# Fitting an antibody to a DUF1858 domain-containing protein

This site on a DUF1858 domain-containing protein from Eubacteriales mixes exposed hydrophobic side chains, carried on helices, with lysines, an arginine and an aspartate. An antibody Fv must cover the greasy surface while leaving nearby charges and backbone groups with either water or a polar partner. All structures here are modeled rather than measured, so every effect on binding is a prediction.

Target sequence: MKFNSRTKATEIMNEYPWLLDELIKVDGRFKAAKSPVGKIMLKNATVADICKFAKVDEGTLLENLEKFVKDHENK

Starting Fv: VH: QVQLVQSGAEVKKPGASVKVSCKAFGYTFTDYVIHWVRQAPGQGLEWVGWIIPEDGATNYAQKFQGRVTMTRDTSISTAYMELSRLRSDDTAVYYCARLVFPGKEGDIWGQGTMVTVSS VL: DIQMTQSPSSVSASVGDRVTIACRASESIYLFLNWYQQRPGKAPQLLIYAANDLESGVPSRFSGSGSGTDFTLTINSLQPEDFATYYCQQIGDEPLTFGGGTKLEIK

The two are predicted to dock like this:
Amino acid sequence: MKFNSRTKATEIMNEYPWLLDELIKVDGRFKAAKSPVGKIMLKNATVADICKFAKVDEGTLLENLEKFVKDHENK
Amino acid sequence: QVQLVQSGAEVKKPGASVKVSCKAFGYTFTDYVIHWVRQAPGQGLEWVGWIIPEDGATNYAQKFQGRVTMTRDTSISTAYMELSRLRSDDTAVYYCARLVFPGKEGDIWGQGTMVTVSS
Amino acid sequence: DIQMTQSPSSVSASVGDRVTIACRASESIYLFLNWYQQRPGKAPQLLIYAANDLESGVPSRFSGSGSGTDFTLTINSLQPEDFATYYCQQIGDEPLTFGGGTKLEIK
């Protein structure tokens, strides 16, 4: 799928259920998304919302998401 | 206007149970976690547990496991906390609060419910 | 369970002072730390989320810092309305534990 600042976290996780584990390897801050509370907090969160909360650069996150998906699919 | 309104103060004897209600207004009740936090007189905040109103899933602090039950009625946007086998050291103000994605929506707490357990 | 250790338990200060309150987690919670203010007889109110972001309507004299296990709340130029009790809370993993609180009293 295409990723941008308005893409929902739940859309990404539904399309690529393995992706959260890759993000955690790069940055442990994403570990909170696995908790039941984290899942509810992210229910309507966009990429932009996540970057603001987690203090990550949006361009960097979008590039990493695309890279992880490309690398995984080309395995 | 977004708010959480709790039931009124309760006076109980040791060994009894109490059920506190927390009614949500002005937002979609099933979209947010409800937390329960208590505060004994002159003491700090103590996390009791949470409930996810959408499916009823709960998590309780170890101290309350076996004595607390959190439920909800989504048809009236109301969460409940029941604490059984009350003791004098359960005397506290009990708050409900919703958890929101920080910075996107405001923090909301109920007004608190005083539960007094007198021997 | 993640233990939250808050210090000092109380502090006396004057209007205009700078006050620093510390909170330490028993294991990394990254930046998933909230700070609350509680005035006597009132419910707590969120001041700071994600370790250092001010909640809407919170004065800029409040600031938060830290990540991982060590966190600080700073109040610059204390005002009369700031005399209250302050709590940290971790929200990175259940149970969502609080620190023991810091009572800020007028000197």
């Amino acid at each position: 799928m295409k990723f941008n600042s308005r893409t929902k976290a739940t859309e990404i996780m539904n399309e690529y259920p393995w992706l959260l584990d890759e993000l955690i390897k790069v940055d442990g801050r994403f570990k909170a998304a696995k908790s039941p509370v984290g899942k509810i907090m992210l229910k309507n969160a966009t990429v932009a919302d996540i970057c603001k909360f987690a203090k990550v650069d949006e361009g960097t996150l979008l590039e990493n998401l695309e890279k992880f998906v490309k690398d995984h699919e080309n395995k | 206007q977004v708010q959480l309104v709790q039931s009124g103060a309760e006076v109980k004897k040791p060994g009894a149970s109490v059920k506190v209600s927390c009614k949500a207004f002005g937002y979609t009740f099933t979209d947010y976690v409800i937390h329960w936090v208590r505060q004994a007189p002159g003491q700090g905040l103590e996390w009791v547990g949470w409930i996810i109103p959408e499916d009823g899933a709960t998590n309780y602090a170890q101290k309350f496991q076996g004595r607390v039950t959190m439920t909800r009625d989504t048809s009236i946007s109301t969460a409940y906390m029941e604490l059984s086998r009350l003791r004098s050291d359960d005397t506290a103000v009990y708050y409900c609060a919703r958890l929101v994605f920080p910075g996107k929506e405001g923090d909301i707490w109920g007004q608190g419910t005083m539960v007094t357990v007198s021997s | 369970d993640i233990q939250m250790t808050q210090s000092p338990s109380s502090v006396s200060a004057s209007v205009g002072d700078r006050v620093t309150i510390a909170c330490r987690a028993s294991e990394s919670i990254y930046l998933f730390l909230n700070w609350y203010q509680q005035r006597p007889g009132k419910a707590p109110q969120l001041l700071i989320y994600a370790a250092n972001d001010l909640e809407s309507g919170v004065p800029s004299r409040f600031s938060g810092s830290g990540s991982g296990t060590d966190f600080t709340l700073t109040i610059n130029s204390l005002q009369p309305e700031d005399f209250a009790t302050y709590y940290c809370q971790q929200i990175g993993d259940e149970p969502l534990t609080f620190g023991g609180g810091t009572k800020l009293e007028i000197k």

The prefixes H: and L: mark the antibody's heavy and light chains, and unprefixed residues belong to the target. Numbering is sequential along each chain. Each round modifies the parent sequence, meaning the best design so far.

## Round 1: L:L31S

In CDR-L1, L:L31 rests against R29 and A54. Replacing it with serine is predicted to improve binding greatly, and the variant becomes the parent sequence.

L:S31 hydrogen-bonds to the backbone of F53 and touches K55. Other contacts shift too, with L:F32 trading A32 for A54. A small polar side chain probably suits this spot because it can approach the backbone and satisfy a group that leucine cannot.

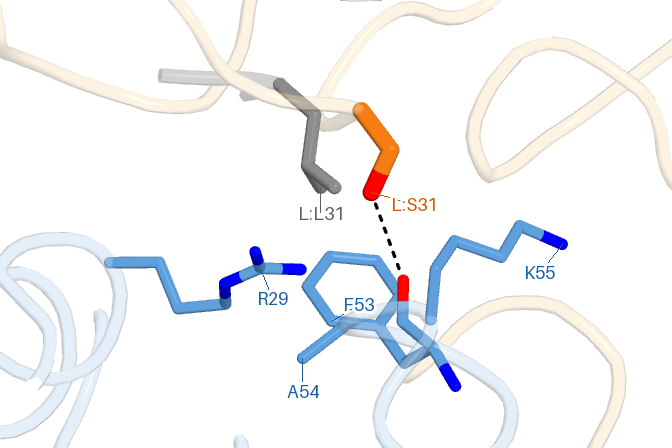
L:L31S beside R29, F53, A54 and K55, with the old side chain gray, the new one orange and target residues blue. In every panel, a dashed line is a polar contact in that particular model; the discussion ignores those that don't recur across predictions.

## Round 2: H:D31G/H:P102A

H:D31 forms a salt bridge with K43, while H:P102 in CDR-H3 leans on F53. Trimming both is predicted to be harmless but brings no gain, so the parent sequence stays.

The glycine only grazes I40 and K43, and the alanine hardly reaches F53. Neither original contact seems essential here, perhaps because water competes well with an exposed salt bridge and the proline covers little surface.

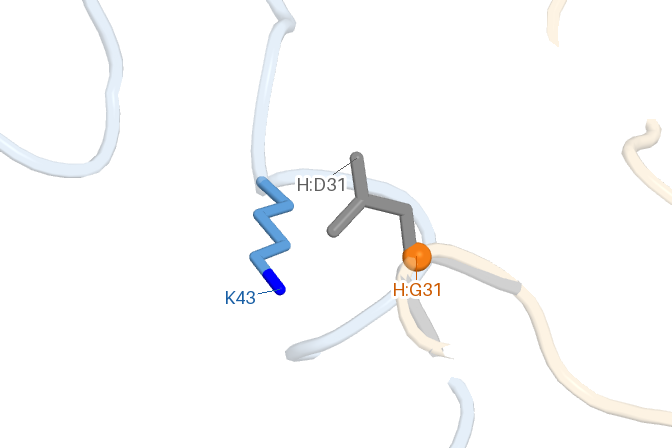
H:D31G shown with target residue K43.

## Round 3: L:F32N

The ring of L:F32 lies against R29, F53 and A54. With asparagine in its place, predicted affinity is lower, and the substitution is dropped.

L:N32 merely brushes F53, and neighboring L:S31 loses its hydrogen bond. The ring likely both covers nonpolar surface and helps position the loop.

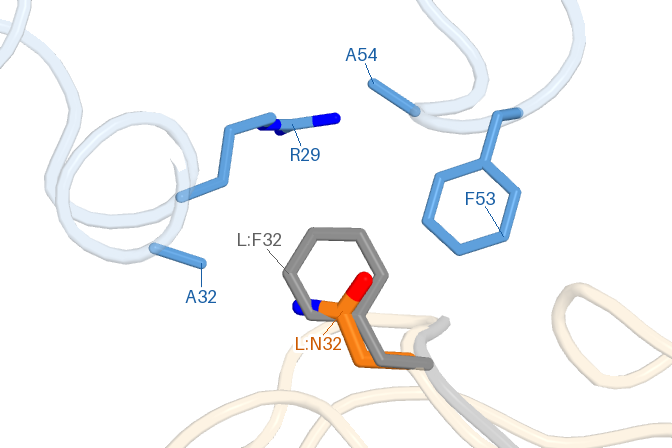
L:F32N with R29, A32, F53 and A54 of the target.

## Round 4: H:F101N/H:P102I

H:F101 spans M41, A45, D49 and F53, while H:P102 meets only F53. The double substitution is predicted to stabilize the complex and enters the parent sequence.

H:I102 now covers M41, L42, A45, D49 and F53, and its backbone hydrogen-bonds to that of M41. H:N101 touches M41 and bonds to the backbone of I40, while H:K104 loses its salt bridge to D49. Unlike proline, isoleucine has a backbone NH to donate, and its branched side chain suits a hydrophobic patch. That may explain the gain, although the credit belongs to the pair.

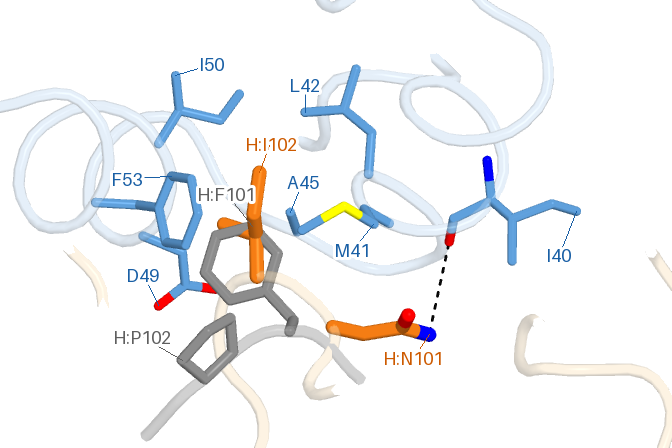
H:F101N/H:P102I near I40, M41, L42, A45, D49 and F53, with the old binder laid onto the new pose.

## Round 5: L:F32L

Leucine replaces the aromatic ring that contacts R29, F53 and A54. This variant underperforms the parent sequence in silico and is set aside.

L:L32 keeps F53 but lets go of R29 and A54. Hydrophobicity alone appears insufficient, and the breadth of a flat ring probably matters.

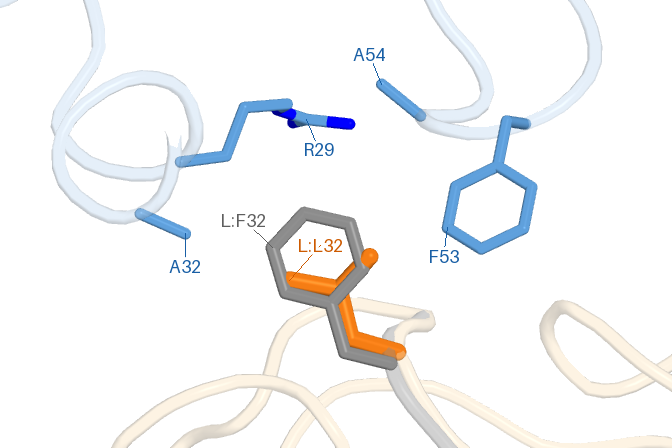
L:F32L among target residues R29, A32, F53 and A54.

## Round 6: L:S31N

L:S31 bonds to the F53 backbone and sits against K55. Asparagine is predicted to impair binding, so serine remains.

The bond to F53 survives, but the K55 contact does not. L:F32 also loses A54, L:Y49 loses F53, and the backbone of L:A50 no longer bonds to K55. Since both leucine and asparagine trail serine, small size seems to count alongside hydrogen bonding.

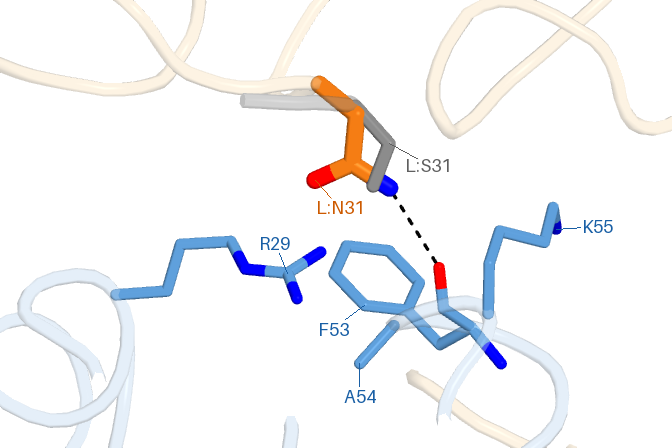
L:S31N next to R29, F53, A54 and K55.

## Round 7: H:I102Y/L:Y30L

H:I102 occupies the patch around M41 and F53, and L:Y30 covers G28 and R29. Changing them together is predicted to be very harmful, and neither substitution is kept.

The variant has no reliably modeled binding position, so its contacts cannot be read. Tyrosine may be too bulky at H:102, or the ring at L:30 may be missed, but the two effects cannot be separated.

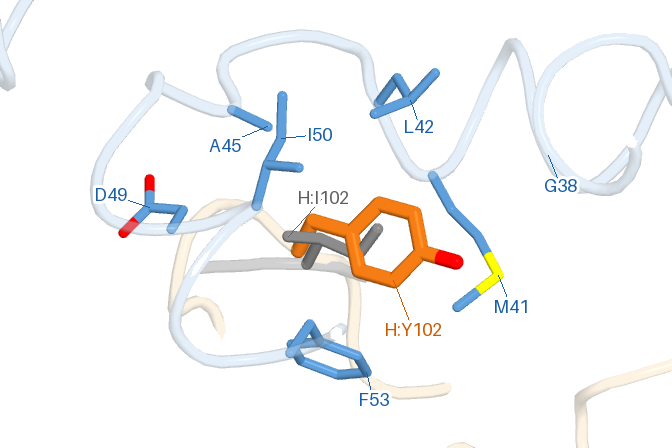
H:I102Y with target residues including M41, L42, A45, D49 and F53.

## Round 8: H:W50G

In CDR-H2, H:W50 lies across P36 and V37. Removing its side chain is predicted to destabilize the complex, so tryptophan stays.

Glycine makes no lasting target contact, and H:I102 loses its backbone bond to M41. New contacts form elsewhere with K43, I50 and F53, but they apparently cannot make up for the broad nonpolar face of the indole.

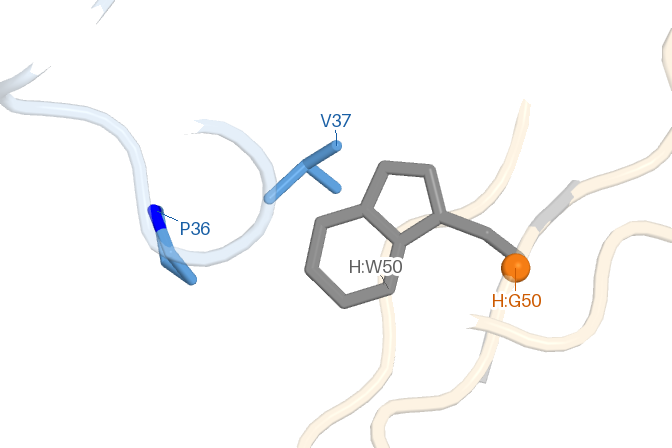
H:W50G opposite P36 and V37.

## Round 9: H:G103S/L:E94L

Both original residues are peripheral, with H:G103 just reaching D49 and L:E94 skimming V37. Predicted affinity is much lower for this pair, which is discarded.

L:L94 settles against V37, and H:S103 lightly touches N44 and D49. Meanwhile, packing is lost between H:V33 and V37, H:I52 and P36, and H:D31 and K43. The leucine may displace the heavy chain, or CDR-H3 may need glycine's flexibility. The contacts do not fully explain so large a drop.

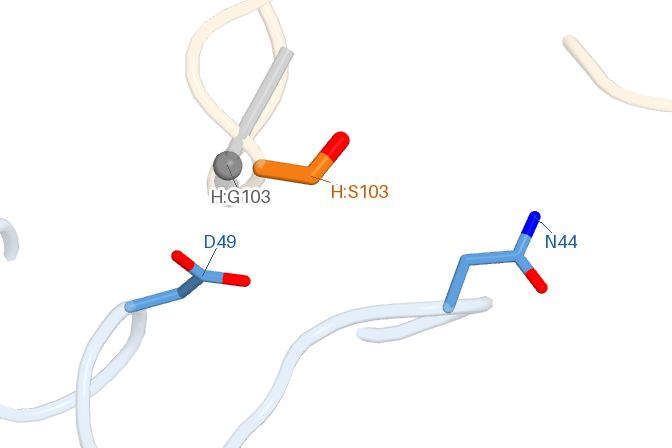
H:G103S near N44 and D49.

## Round 10: L:L96F

L:L96 in CDR-L3 has no consistent contact with the target. The phenylalanine variant outperforms the parent sequence in silico and takes its place.

L:F96 reaches V37, which H:V33 and H:W50 also touch. The larger side chain probably fills a gap beside this valine, burying more hydrophobic surface without costing other contacts.

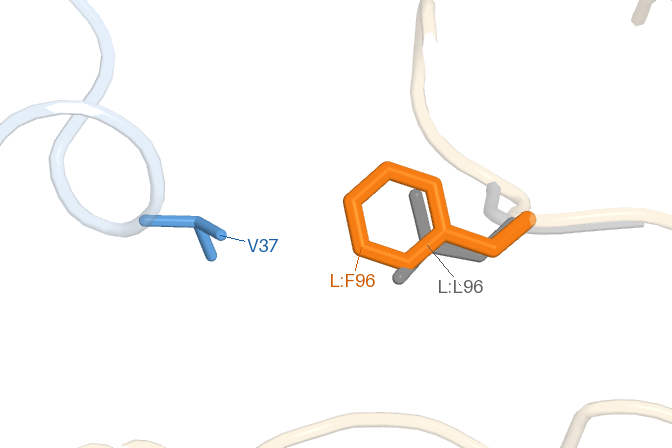
L:L96F and target residue V37.

## Round 11: L:F32P/L:Y49F

L:F32 contacts R29, F53 and A54, and framework residue L:Y49 also meets F53. Together these substitutions are predicted to be harmful, leaving the parent sequence unchanged.

Proline retains only F53, L:F49 has no stable target contact, and the salt bridge from L:D53 to K52 disappears. Losing the ring at L:32 is a plausible cause, as in earlier rounds, though the missing hydroxyl at L:49 may contribute.

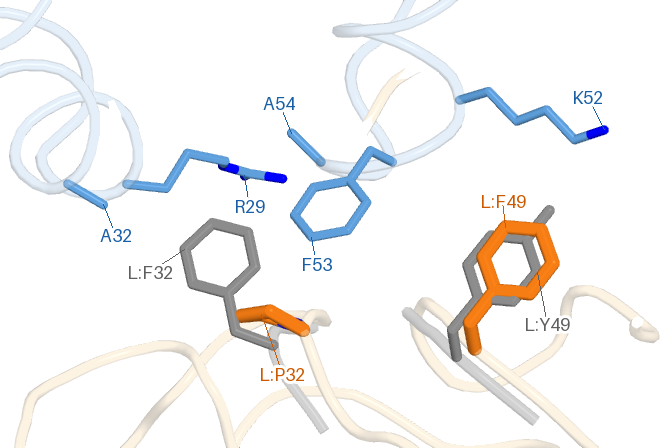
L:F32P/L:Y49F with R29, A32, K52, F53 and A54.

## Round 12: H:E54D

H:E54 makes a salt bridge with K43. Shortening it to aspartate leaves predicted affinity about the same, and glutamate is retained.

H:D54 keeps the charge but scarcely reaches the lysine. This bridge seems to add little, possibly because H:D31 also pairs with K43.

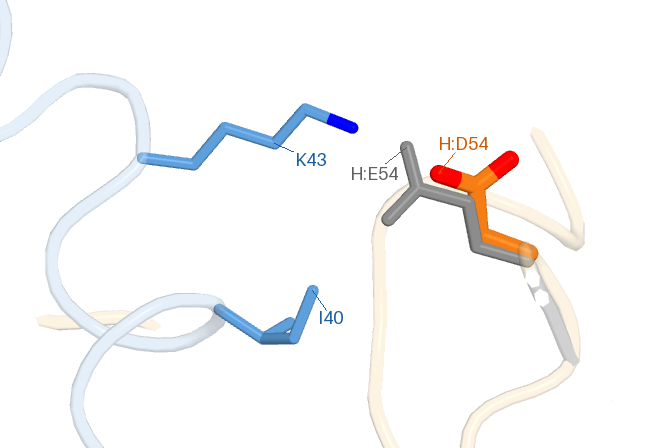
H:E54D beside I40 and K43.

## Round 13: H:N101S/L:F32Y

H:N101 rests on M41, and L:F32 on R29, F53 and A54. The combination is predicted to be harmless, without improving on the parent sequence.

H:S101 hydrogen-bonds to the M41 backbone. L:Y32 holds F53 and A54 while bonding to the R29 backbone. Tyrosine is presumably tolerated because it preserves the ring, and the new bonds may only repay the cost of shedding water.

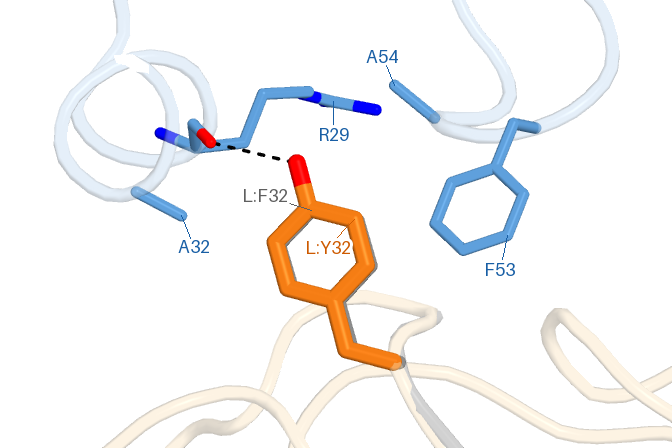
L:F32Y facing R29, A32, F53 and A54.

## Round 14: H:N101P

Here proline replaces the asparagine that touches M41. Predicted binding is essentially unchanged, and the parent sequence stands.

H:P101 still meets M41, while H:K104 gains contact with N44 and H:E54 loses its salt bridge. With isoleucine next door, H:101 appears not to need a polar side chain.

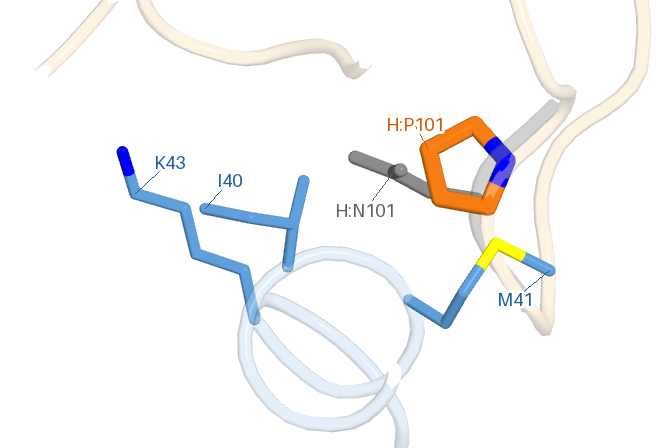
H:N101P alongside I40, M41 and K43.

## Round 15: H:Y32H/H:G106A

H:Y32 makes glancing contact with I40, and H:G106 has no persistent target partner. The variant performs much like the parent sequence in silico and is not adopted.

Histidine and alanine remain just as peripheral, which likely explains the tolerance. H:I102 loses its backbone bond to M41, suggesting that this bond is not essential by itself.

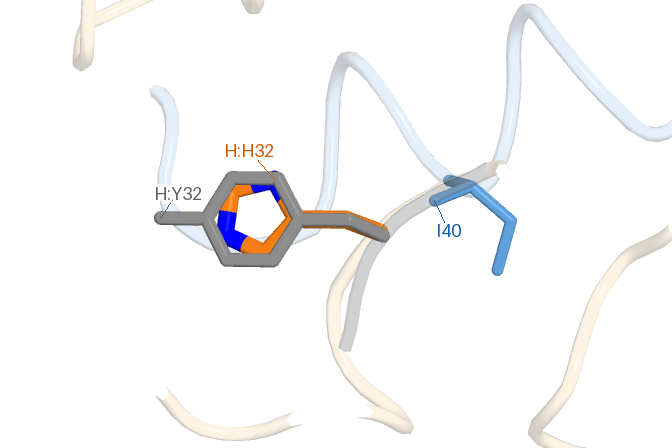
H:Y32H shown with I40.

## Round 16: L:F32Y/L:P95T

L:F32 lies against R29, F53 and A54, whereas L:P95 makes no sustained target contact. The pair is predicted to be neutral and is not carried forward.

Tyrosine again bonds to the R29 backbone and keeps F53 and A54, while threonine stays off the target. New contacts from L:I91 to F53 and L:E94 to S35 may offset those lost from H:W50 to P36 and L:D53 to K52.

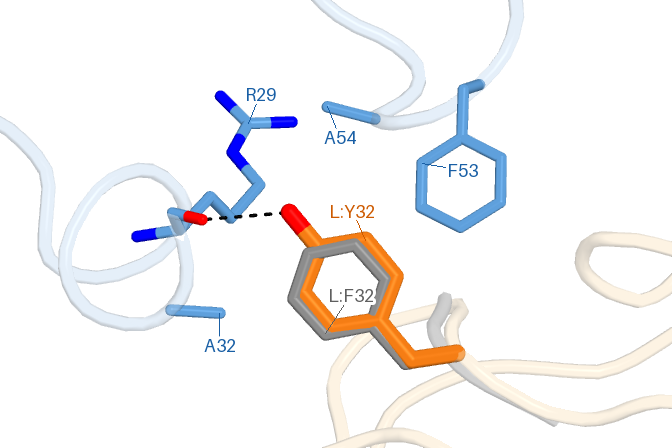
L:F32Y drawn with R29, A32, F53 and A54.

## What this target wants from a binder

The best design is the round 10 variant, which carries H:F101N/H:P102I/L:L31S/L:L96F. Its predicted affinity is much higher than that of the starting Fv, and its interface is modeled with confidence.

Final Fv: VH: QVQLVQSGAEVKKPGASVKVSCKAFGYTFTDYVIHWVRQAPGQGLEWVGWIIPEDGATNYAQKFQGRVTMTRDTSISTAYMELSRLRSDDTAVYYCARLVNIGKEGDIWGQGTMVTVSS VL: DIQMTQSPSSVSASVGDRVTIACRASESIYSFLNWYQQRPGKAPQLLIYAANDLESGVPSRFSGSGSGTDFTLTINSLQPEDFATYYCQQIGDEPFTFGGGTKLEIK

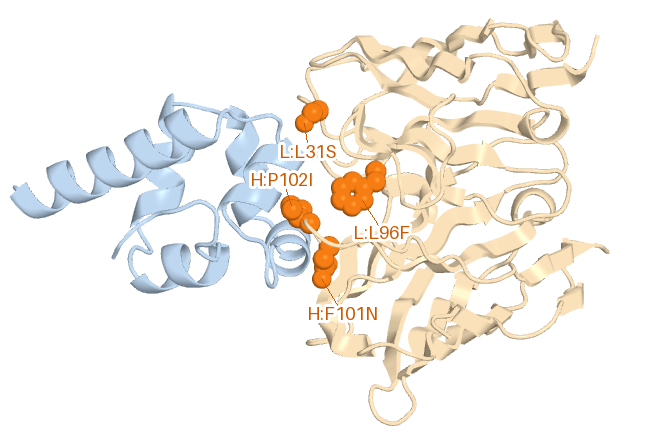
The whole final complex, with the target pale blue, the binder pale orange and side chains that differ from the start as orange spheres.

The predictions favor close coverage of the target's hydrophobic surface. Around P36 and V37, that means large aromatics, with tryptophan at H:50 and phenylalanine at L:96. Across M41, L42 and F53, they favor isoleucine at H:102 paired with a compact residue at H:101, where asparagine, serine and proline all appear acceptable. Around R29, F53 and K55, they favor an aromatic ring at L:32 and a small hydrogen-bonding serine at L:31.

Individual salt bridges to K43 seem dispensable. The models argue against removing the rings at L:32 or H:50 and against enlarging L:31. They strongly disfavor H:I102Y/L:Y30L and H:G103S/L:E94L, although the responsible member of each pair is unknown.